Engineer: The target is a winged helix-turn-helix domain-containing protein from Enterobacter.

Target sequence: MLNTIAIGTSLTLDVQTRELTWTDTQESVTLPQSAYLCLAALAEAQGEVLSQEQLMEIGWRSAGVEVIDDSVRVMITKLRRAFAQLDLQEAITLIAVTRSGYRLLVREASSELPPPAQDEPAVPDVPPVAAHAPARDCRF

Starting nanobody, numbered sequentially along the chain: QVQLVETGGGLVQPGGSLRLSCTASGFTFNMLFSTWYRQAPGKQRELVAVILAKSGIRNYTDSVRGRFTISRDNTKNMVYLQMNSLKPEDTAVYYCNVAATSSWGQGTQVTVSS

Here is the predicted structure of the unmutated complex.
């Protein structure tokens, strides 16, 4: 199954389990759904700013979950803690851009490790299943 | 200005299927993510599916998860919604959007009725 997303050279995000893994140590943290979706979007924006409204759409409204004024800021805090747990706070930084939103700075270029020549495109390889983590989907 | 055109709606019986298509045109085609919304009579417009443009990560509201599939053809700048196992409560006008732009198309009507 090829449903992982590389973030820089050291970090992967598993689409099925929502696990953020540091490839050197194989340590991981499981992200809440909103944090996972927003991190994926921030990573593929390649340093562009995502607005608060865009983050609310991706992280909450896409699942039919209500979102309140502070939801994005709380999610950003959770992501920063996850990076710190993986000892990645110097390689990956979430930057607040006043009155505009947030962007992700990744200090390692993908050329530092030879990545596969192309990232997997649109084909959803659902399914075989790698999900064995005890994921809980709490709504609200 | 982005122009959005939705097609593929129609009248279908419960349990049926439809495939909606969205074309986007305009000068700036920055496709961070694409979405499908629906608005049932007397209800607010609600998001039902999202797809990220590069990774292809998808998410759905619970009411459509497992029945609807959002997809994207990056070479044609098209977004699709495959709707299976349709129910009367799926009756709505369906709209696509890109990156939460303020521009909207006319939508396409989906009616699920026996």
């Amino acid at each position: 199954m090829l449903n992982t997303i590389a973030i820089g050279t050291s970090l992967t995000l598993d689409v099925q389990t929502r696990e953020l893994t540091w490839t050197d140590t194989q340590e991981s943290v499981t992200l809440p759904q909103s944090a996972y979706l927003c991190l994926a979007a921030l990573a593929e924006a390649q340093g562009e700013v995502l607005s608060q409204e865009q983050l609310m759409e991706i992280g909450w409204r896409s699942a039919g979950v209500e979102v309140i004024d502070d939801s994005v800021r709380v999610m950003i805090t959770k992501l920063r803690r996850a990076f710190a747990q993986l000892d990645l706070q110097e390689a990956i930084t979430l930057i607040a851009v006043t009155r505009s939103g947030y962007r992700l700075l990744v200090r390692e270029a993908s050329s530092e490790l030879p990545p596969p020549a192309q990232d997997e495109p649109a084909v959803p390889d659902v399914p075989p299943v790698a999900a064995h983590a005890p994921a809980r989907d709490c709504r609200f | 200005q982005v122009q959005l055109v939705e097609t593929g709606g129609g009248l279908v019986q419960p349990g049926g299927s439809l495939r909606l298509s969205c074309t986007a045109s305009g000068f700036t085609f920055n496709m961070l993510f694409s979405t499908w919304y629906r608005q049932a009579p007397g209800k607010q417009r609600e998001l039902v599916a999202v797809i990220l443009a590069k990774s292809g990560i998808r998410n759905y509201t619970d009411s459509v998860r497992g029945r609807f599939t959002i997809s994207r053809d990056n070479t044609k700048n098209m977004v699709y919604l495959q709707m299976n196992s349709l129910k009367p409560e799926d009756t709505a006008v369906y709209y696509c959007n890109v990156a939460a732009t303020s521009s909207w198309g006319q939508g396409t009507q989906v009616t699920v009725s026996s």

Analyst: Every structure and outcome here is a computed prediction, and none has been confirmed by experiment.

Engineer: What does K54N do in the binder's CDR2?

Analyst: It is expected to reduce affinity. Asparagine keeps lysine's backbone hydrogen bond and packing with target E44, and adds another hydrogen bond to it. But binder L52 loses E44, and binder N59 and T61 lose contacts with target S62, which may outweigh the local gain.

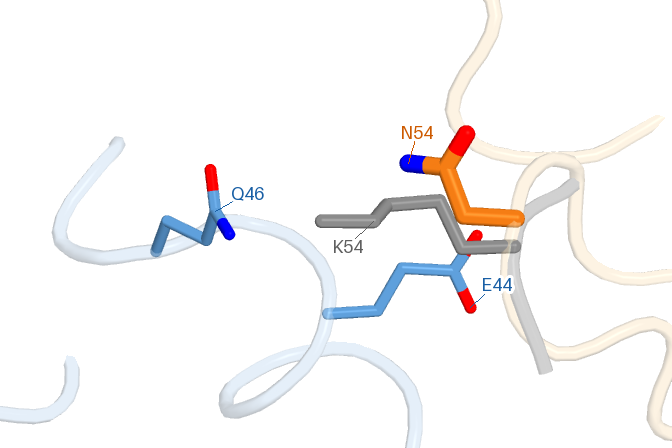
K54N beside target E44 and Q46, with the old side chain gray, the new one orange and target residues blue. The close-ups each come from a single predicted structure, whose polar contacts are dashed; the discussion ignores those that don't recur across predictions.

Engineer: And F33I, in CDR1?

Analyst: Predicted binding is sharply reduced. The phenylalanine lies against Q54, E57 and I58 on a target helix, whereas the mutant has no reliable docking position. Isoleucine is also hydrophobic, but probably cannot cover that surface as a broad, flat ring does.

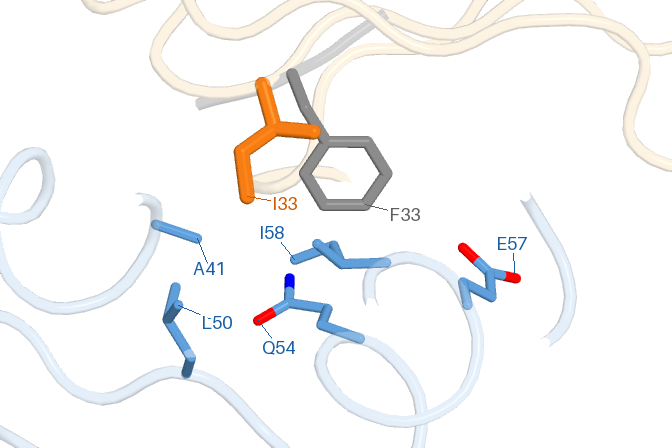
F33I with target Q54, E57 and I58.

Engineer: How does L52E fare in CDR2?

Analyst: It scores far below the reference, still our starting design. Leucine rests on target A40, A41 and E44; with glutamate, no dependable complex emerges. A negative charge is probably unwelcome against nonpolar alanines and beside another glutamate.

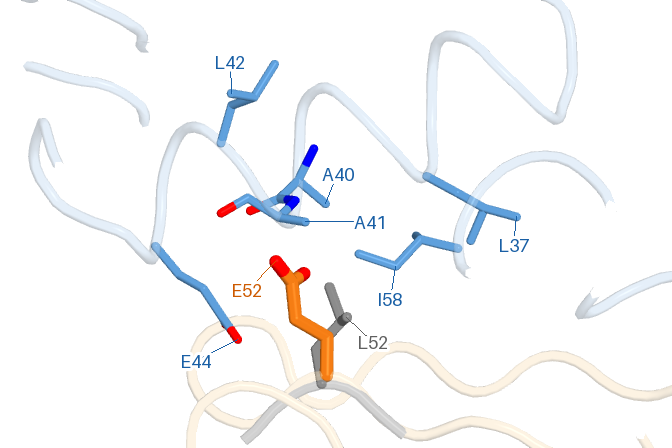
L52E overlaid on the reference pose, near target A40, A41 and E44.

Engineer: What about I57F, in the same loop?

Analyst: The predicted effect is strongly negative. Isoleucine fits against a hydrophobic patch formed by target I5, V15 and Y36, and the mutant's placement is uncertain. The ring may be too bulky or the wrong shape there.

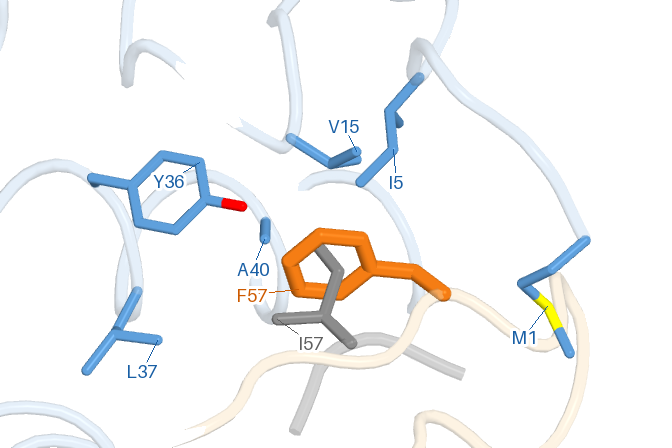
I57F with target I5, V15 and Y36.

Engineer: Suppose R58K and N59S go into CDR2 together.

Analyst: That is predicted to be harmful. Neither arginine nor lysine at binder position 58 holds a lasting target contact. N59 touches target L37 and S62 and hydrogen-bonds to the latter; the shorter serine bonds to S62's backbone but loses L37. Binder T61 also lets go of target S62 and A63. This points toward N59S, though the substitutions are not separated.

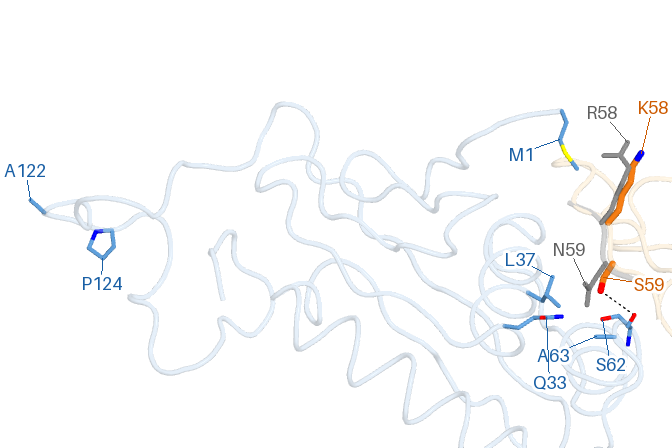
R58K and N59S near target L37, S62 and A63.

Engineer: What happens with L52R plus S55L?

Analyst: Predicted binding is essentially unchanged, so the reference stays. The nanobody docks differently, however. Arginine leaves the target's alanines, forming a salt bridge with E44, packing against I5 and hydrogen-bonding to the backbone of A6. At binder position 55, leucine keeps the backbone bond to target E44 and touches E44 and Q46, but loses serine's other bond to E44 and its I5 contact. Charge pairing may offset those losses.

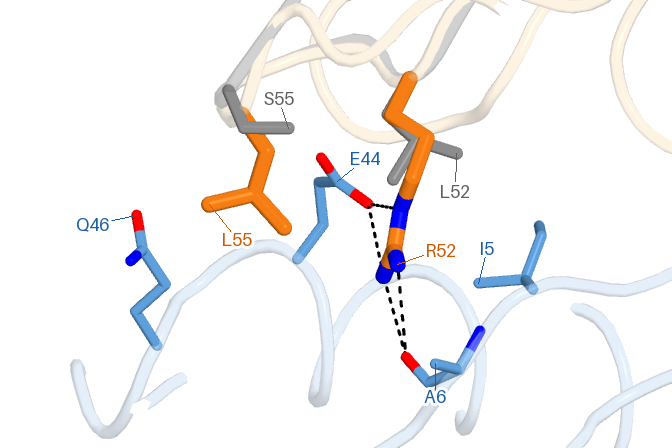
L52R and S55L with target I5, A6, E44 and Q46, the old binder overlaid on the new pose.

Engineer: And N59L alone?

Analyst: It is expected to reduce affinity greatly. Asparagine's contacts with target L37 and S62 give way to an uncertain pose. Leucine is similar in size but has no side-chain hydrogen-bonding group, suggesting that polarity matters here.

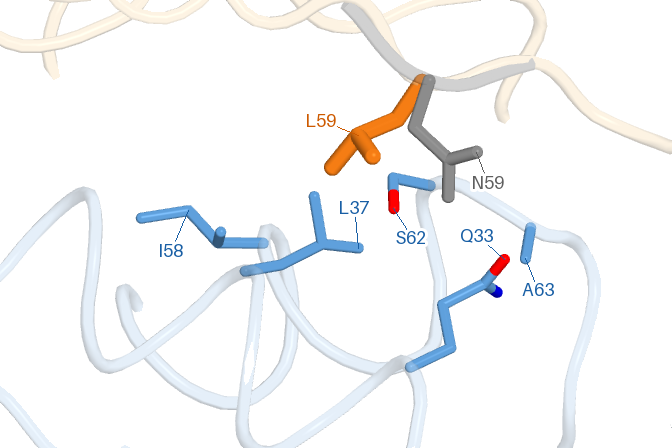
N59L overlaid on the reference pose, near target L37 and S62.

Engineer: How about I57V with N59T?

Analyst: This mutant falls far below the reference in the predictions. Valine, one carbon shorter, retains target I5 and V15 but loses Y36. Threonine only grazes target L37 and gives up S62, while binder T61 loses target A63. Both new side chains seem to lack reach, and either could be responsible.

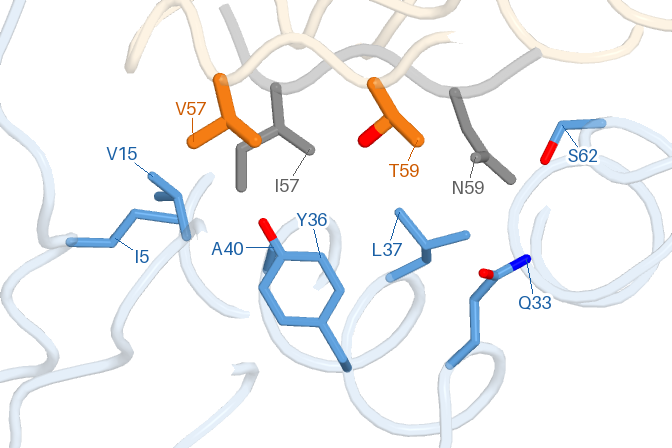
I57V and N59T with target I5, V15, Y36, L37 and S62.

Engineer: What if F33I is combined with L52K?

Analyst: The pair is predicted to be very harmful. Both original side chains pack against target helices, and replacing them leaves no trustworthy pose. F33I does that by itself, so we learn little about lysine beyond its failure to compensate.

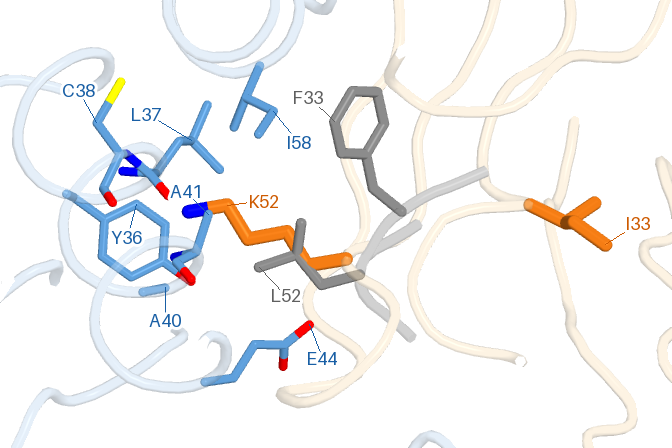
F33I and L52K overlaid on the reference pose, near target A40, A41, E44 and I58.

Engineer: What does V50T do in CDR2?

Analyst: Predicted binding is reduced. Threonine has nearly valine's shape and still touches target S62. Yet binder N59 and T61 lose their hydrogen bonds to that serine, and T61 loses target A63. Exchanging a methyl for a hydroxyl may unsettle how this stretch sits.

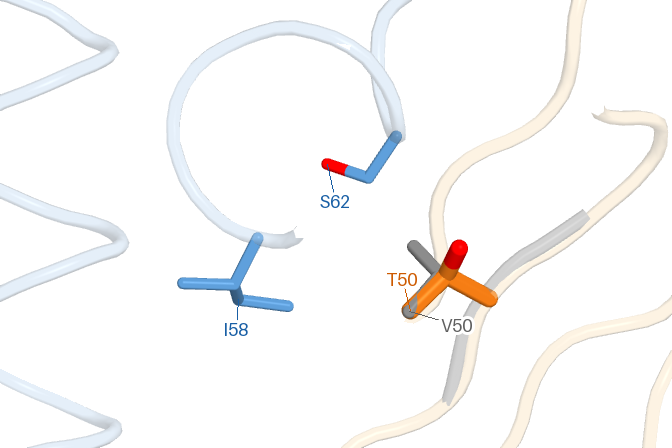
V50T with target I58 and S62, the old binder overlaid on the new pose.

Engineer: And S55D together with N59P?

Analyst: The predicted effect is heavily negative. The original side chains hydrogen-bond to target E44 and S62 respectively, and the mutant finds no convincing position. Aspartate could repel E44, while proline constrains the backbone and lacks asparagine's amide. Their shares of the loss are unknown.

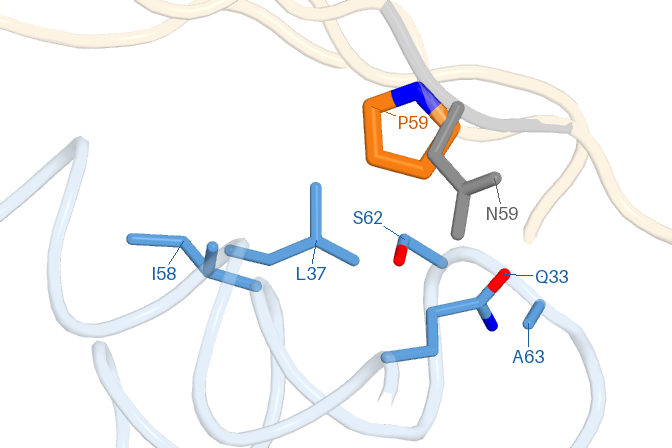
N59P overlaid on the reference pose, near target L37, S62 and A63.

Engineer: Back in CDR1, what about M31I with L32V?

Analyst: They are expected to enhance affinity, and this mutant becomes the reference. Binder position 31 has no persistent target contact before or after. Valine at 32 keeps leucine's contacts with target A45 and L50 and adds A41. The binder's framework residues Y37 and L47 also gain packing against target E57. A compact side chain may let the surfaces settle closer, although M31I could contribute indirectly.

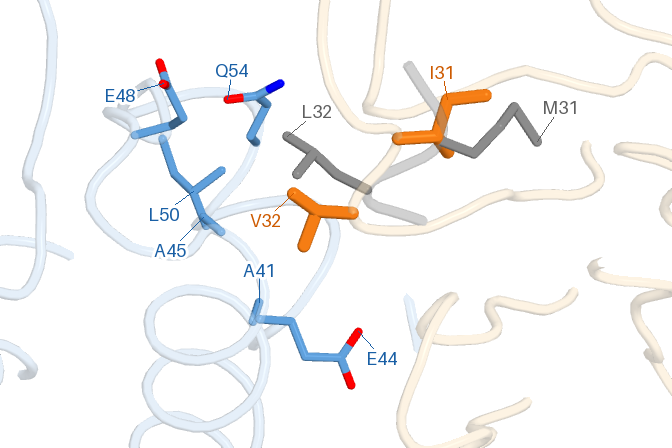
M31I and L32V near target A41, A45 and L50.

Engineer: On that background, how does V50Q fare?

Analyst: It scores far below the new reference. Valine now touches both I58 and S62 on the target, whereas glutamine holds neither and the pose shifts. Binder L47 loses target E57, N59 its bond to target S62, and T61 its contact with target A63. A longer polar side chain appears ill-suited to this spot.

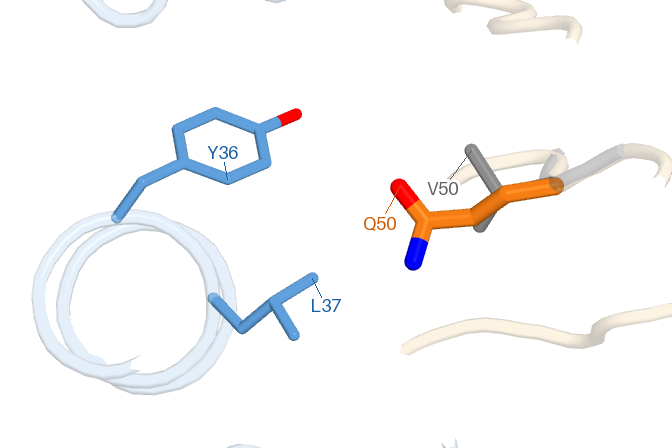
V50Q near target Y36 and L37, the old binder overlaid on the new pose.

Engineer: What about A99L, in CDR3?

Analyst: Predicted binding is improved, so A99L joins M31I and L32V in the reference. Leucine preserves alanine's backbone hydrogen bond to target Q54 and adds packing against it, plausibly through its greater nonpolar surface. Binder N30 gains a bond to the backbone of target E44, and N59 reaches target A63. In exchange, binder V32 and L52 lose target L50 and A41 respectively.

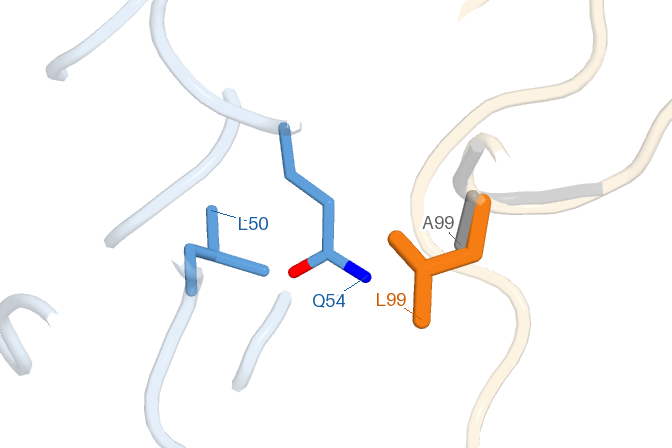
A99L with target L50 and Q54.

Engineer: And F33Y with L99G?

Analyst: The combination is predicted to be harmless but no real gain, and it is not kept. Tyrosine retains the ring's contacts with target Q54, E57 and I58 and adds a hydrogen bond to E57. Glycine keeps the backbone bond to Q54 but loses leucine's packing. Elsewhere, the binder picks up contacts with target L37, A41 and L50 and sheds some with E44 and I58. Opposing effects may cancel, but F33Y is not assessed alone.

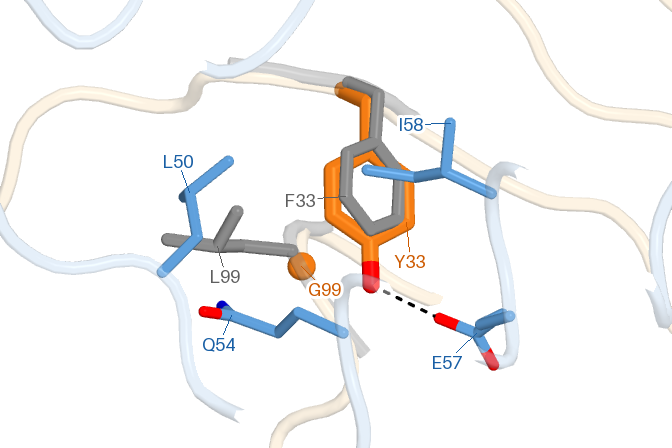
F33Y and L99G with target L50, Q54, E57 and I58.

Engineer: What comes of V50I plus S55G?

Analyst: A large reduction in affinity is expected. Isoleucine still meets target I58 and S62, but glycine loses serine's hold on target I5 and E44. The pose moves, and binder N30, L47 and L52 lose target E44, R61 and I58 respectively. The missing serine bonds are a plausible cause, though extra bulk at position 50 could also displace the binder.

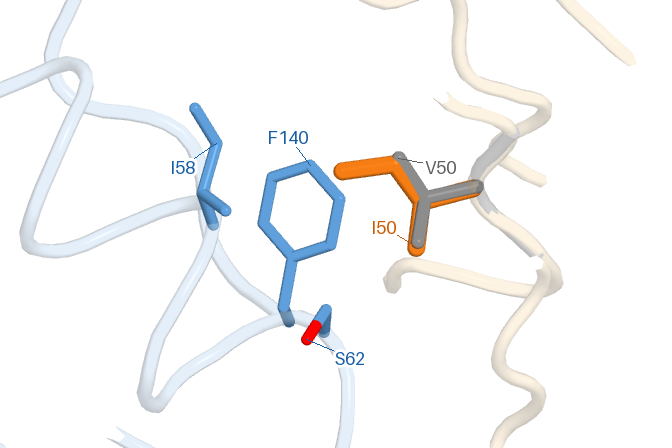
V50I with target I58 and S62, the old binder overlaid on the new pose.

Engineer: How does A100N do in CDR3?

Analyst: It is predicted to be very harmful. Alanine sits against target E57, whereas asparagine only brushes target E53, Q54 and E57. A small nonpolar group may fit better, but these contacts hardly explain so large a drop.

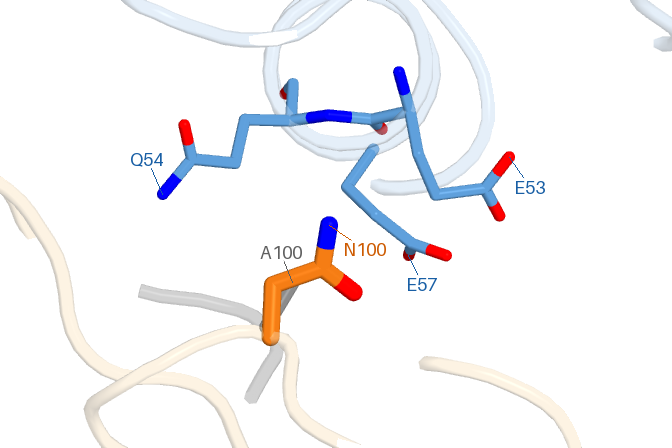
A100N with target E53, Q54 and E57.

Engineer: And L52Y with L99M?

Analyst: The predicted effect is negative. Tyrosine keeps target A40 and E44, adds L37 and A41, and hydrogen-bonds to the backbone of L37, but loses I58. Methionine keeps the backbone bond to target Q54 without leucine's packing. Binder N30, F33 and V50 lose target E44, E57 and I58 respectively. The ring may gain contacts at its neighbors' expense, though L99M could share the blame.

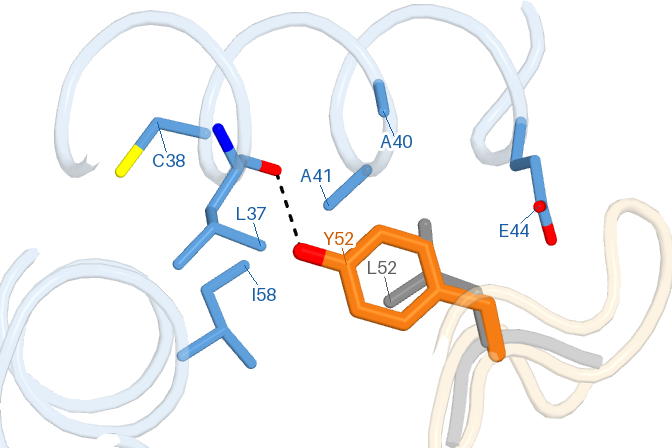
L52Y with target L37, A40, A41, E44 and I58.

Engineer: Which design comes out best overall?

Analyst: The one carrying M31I, L32V and A99L. It scores far above the starting nanobody, and its interface is predicted with confidence.

Its sequence is: QVQLVETGGGLVQPGGSLRLSCTASGFTFNIVFSTWYRQAPGKQRELVAVILAKSGIRNYTDSVRGRFTISRDNTKNMVYLQMNSLKPEDTAVYYCNVLATSSWGQGTQVTVSS

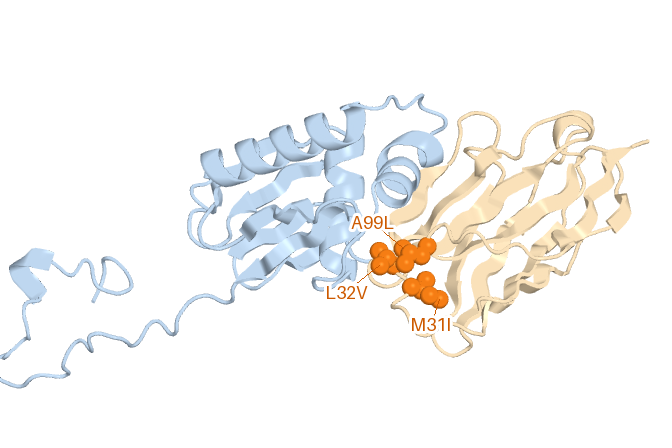
The final complex, with the target pale blue, the binder pale orange and the substituted side chains as orange spheres.

Engineer: So what does this target want from a binder?

Analyst: The predictions favor closely fitted nonpolar side chains among a set of hydrogen bonds. Against target Q54, E57 and I58, they favor an aromatic ring at binder position 33, supported by framework Y37 and L47, leucine at 99 and a small alanine at 100. Valine suits position 32, in combination with I31, and position 50, beside target I58 and S62. Isoleucine at 57 fits the target's I5, V15 and Y36 patch.

Target E44 is the polar hub, bonded by binder N30, the backbone of residues 53 to 55, and the S55 side chain. Binder L52 packs beside it; arginine there merely breaks even, with S55L and a different pose. Asparagine is preferred at 59, bonding to target S62.

The predictions argue against acidic side chains near target E44, isoleucine in place of the ring at binder position 33, phenylalanine at 57, polar replacements at 50 or 100, and giving up N59. An added hydrogen bond does not guarantee better predicted binding, especially when neighboring contacts are lost.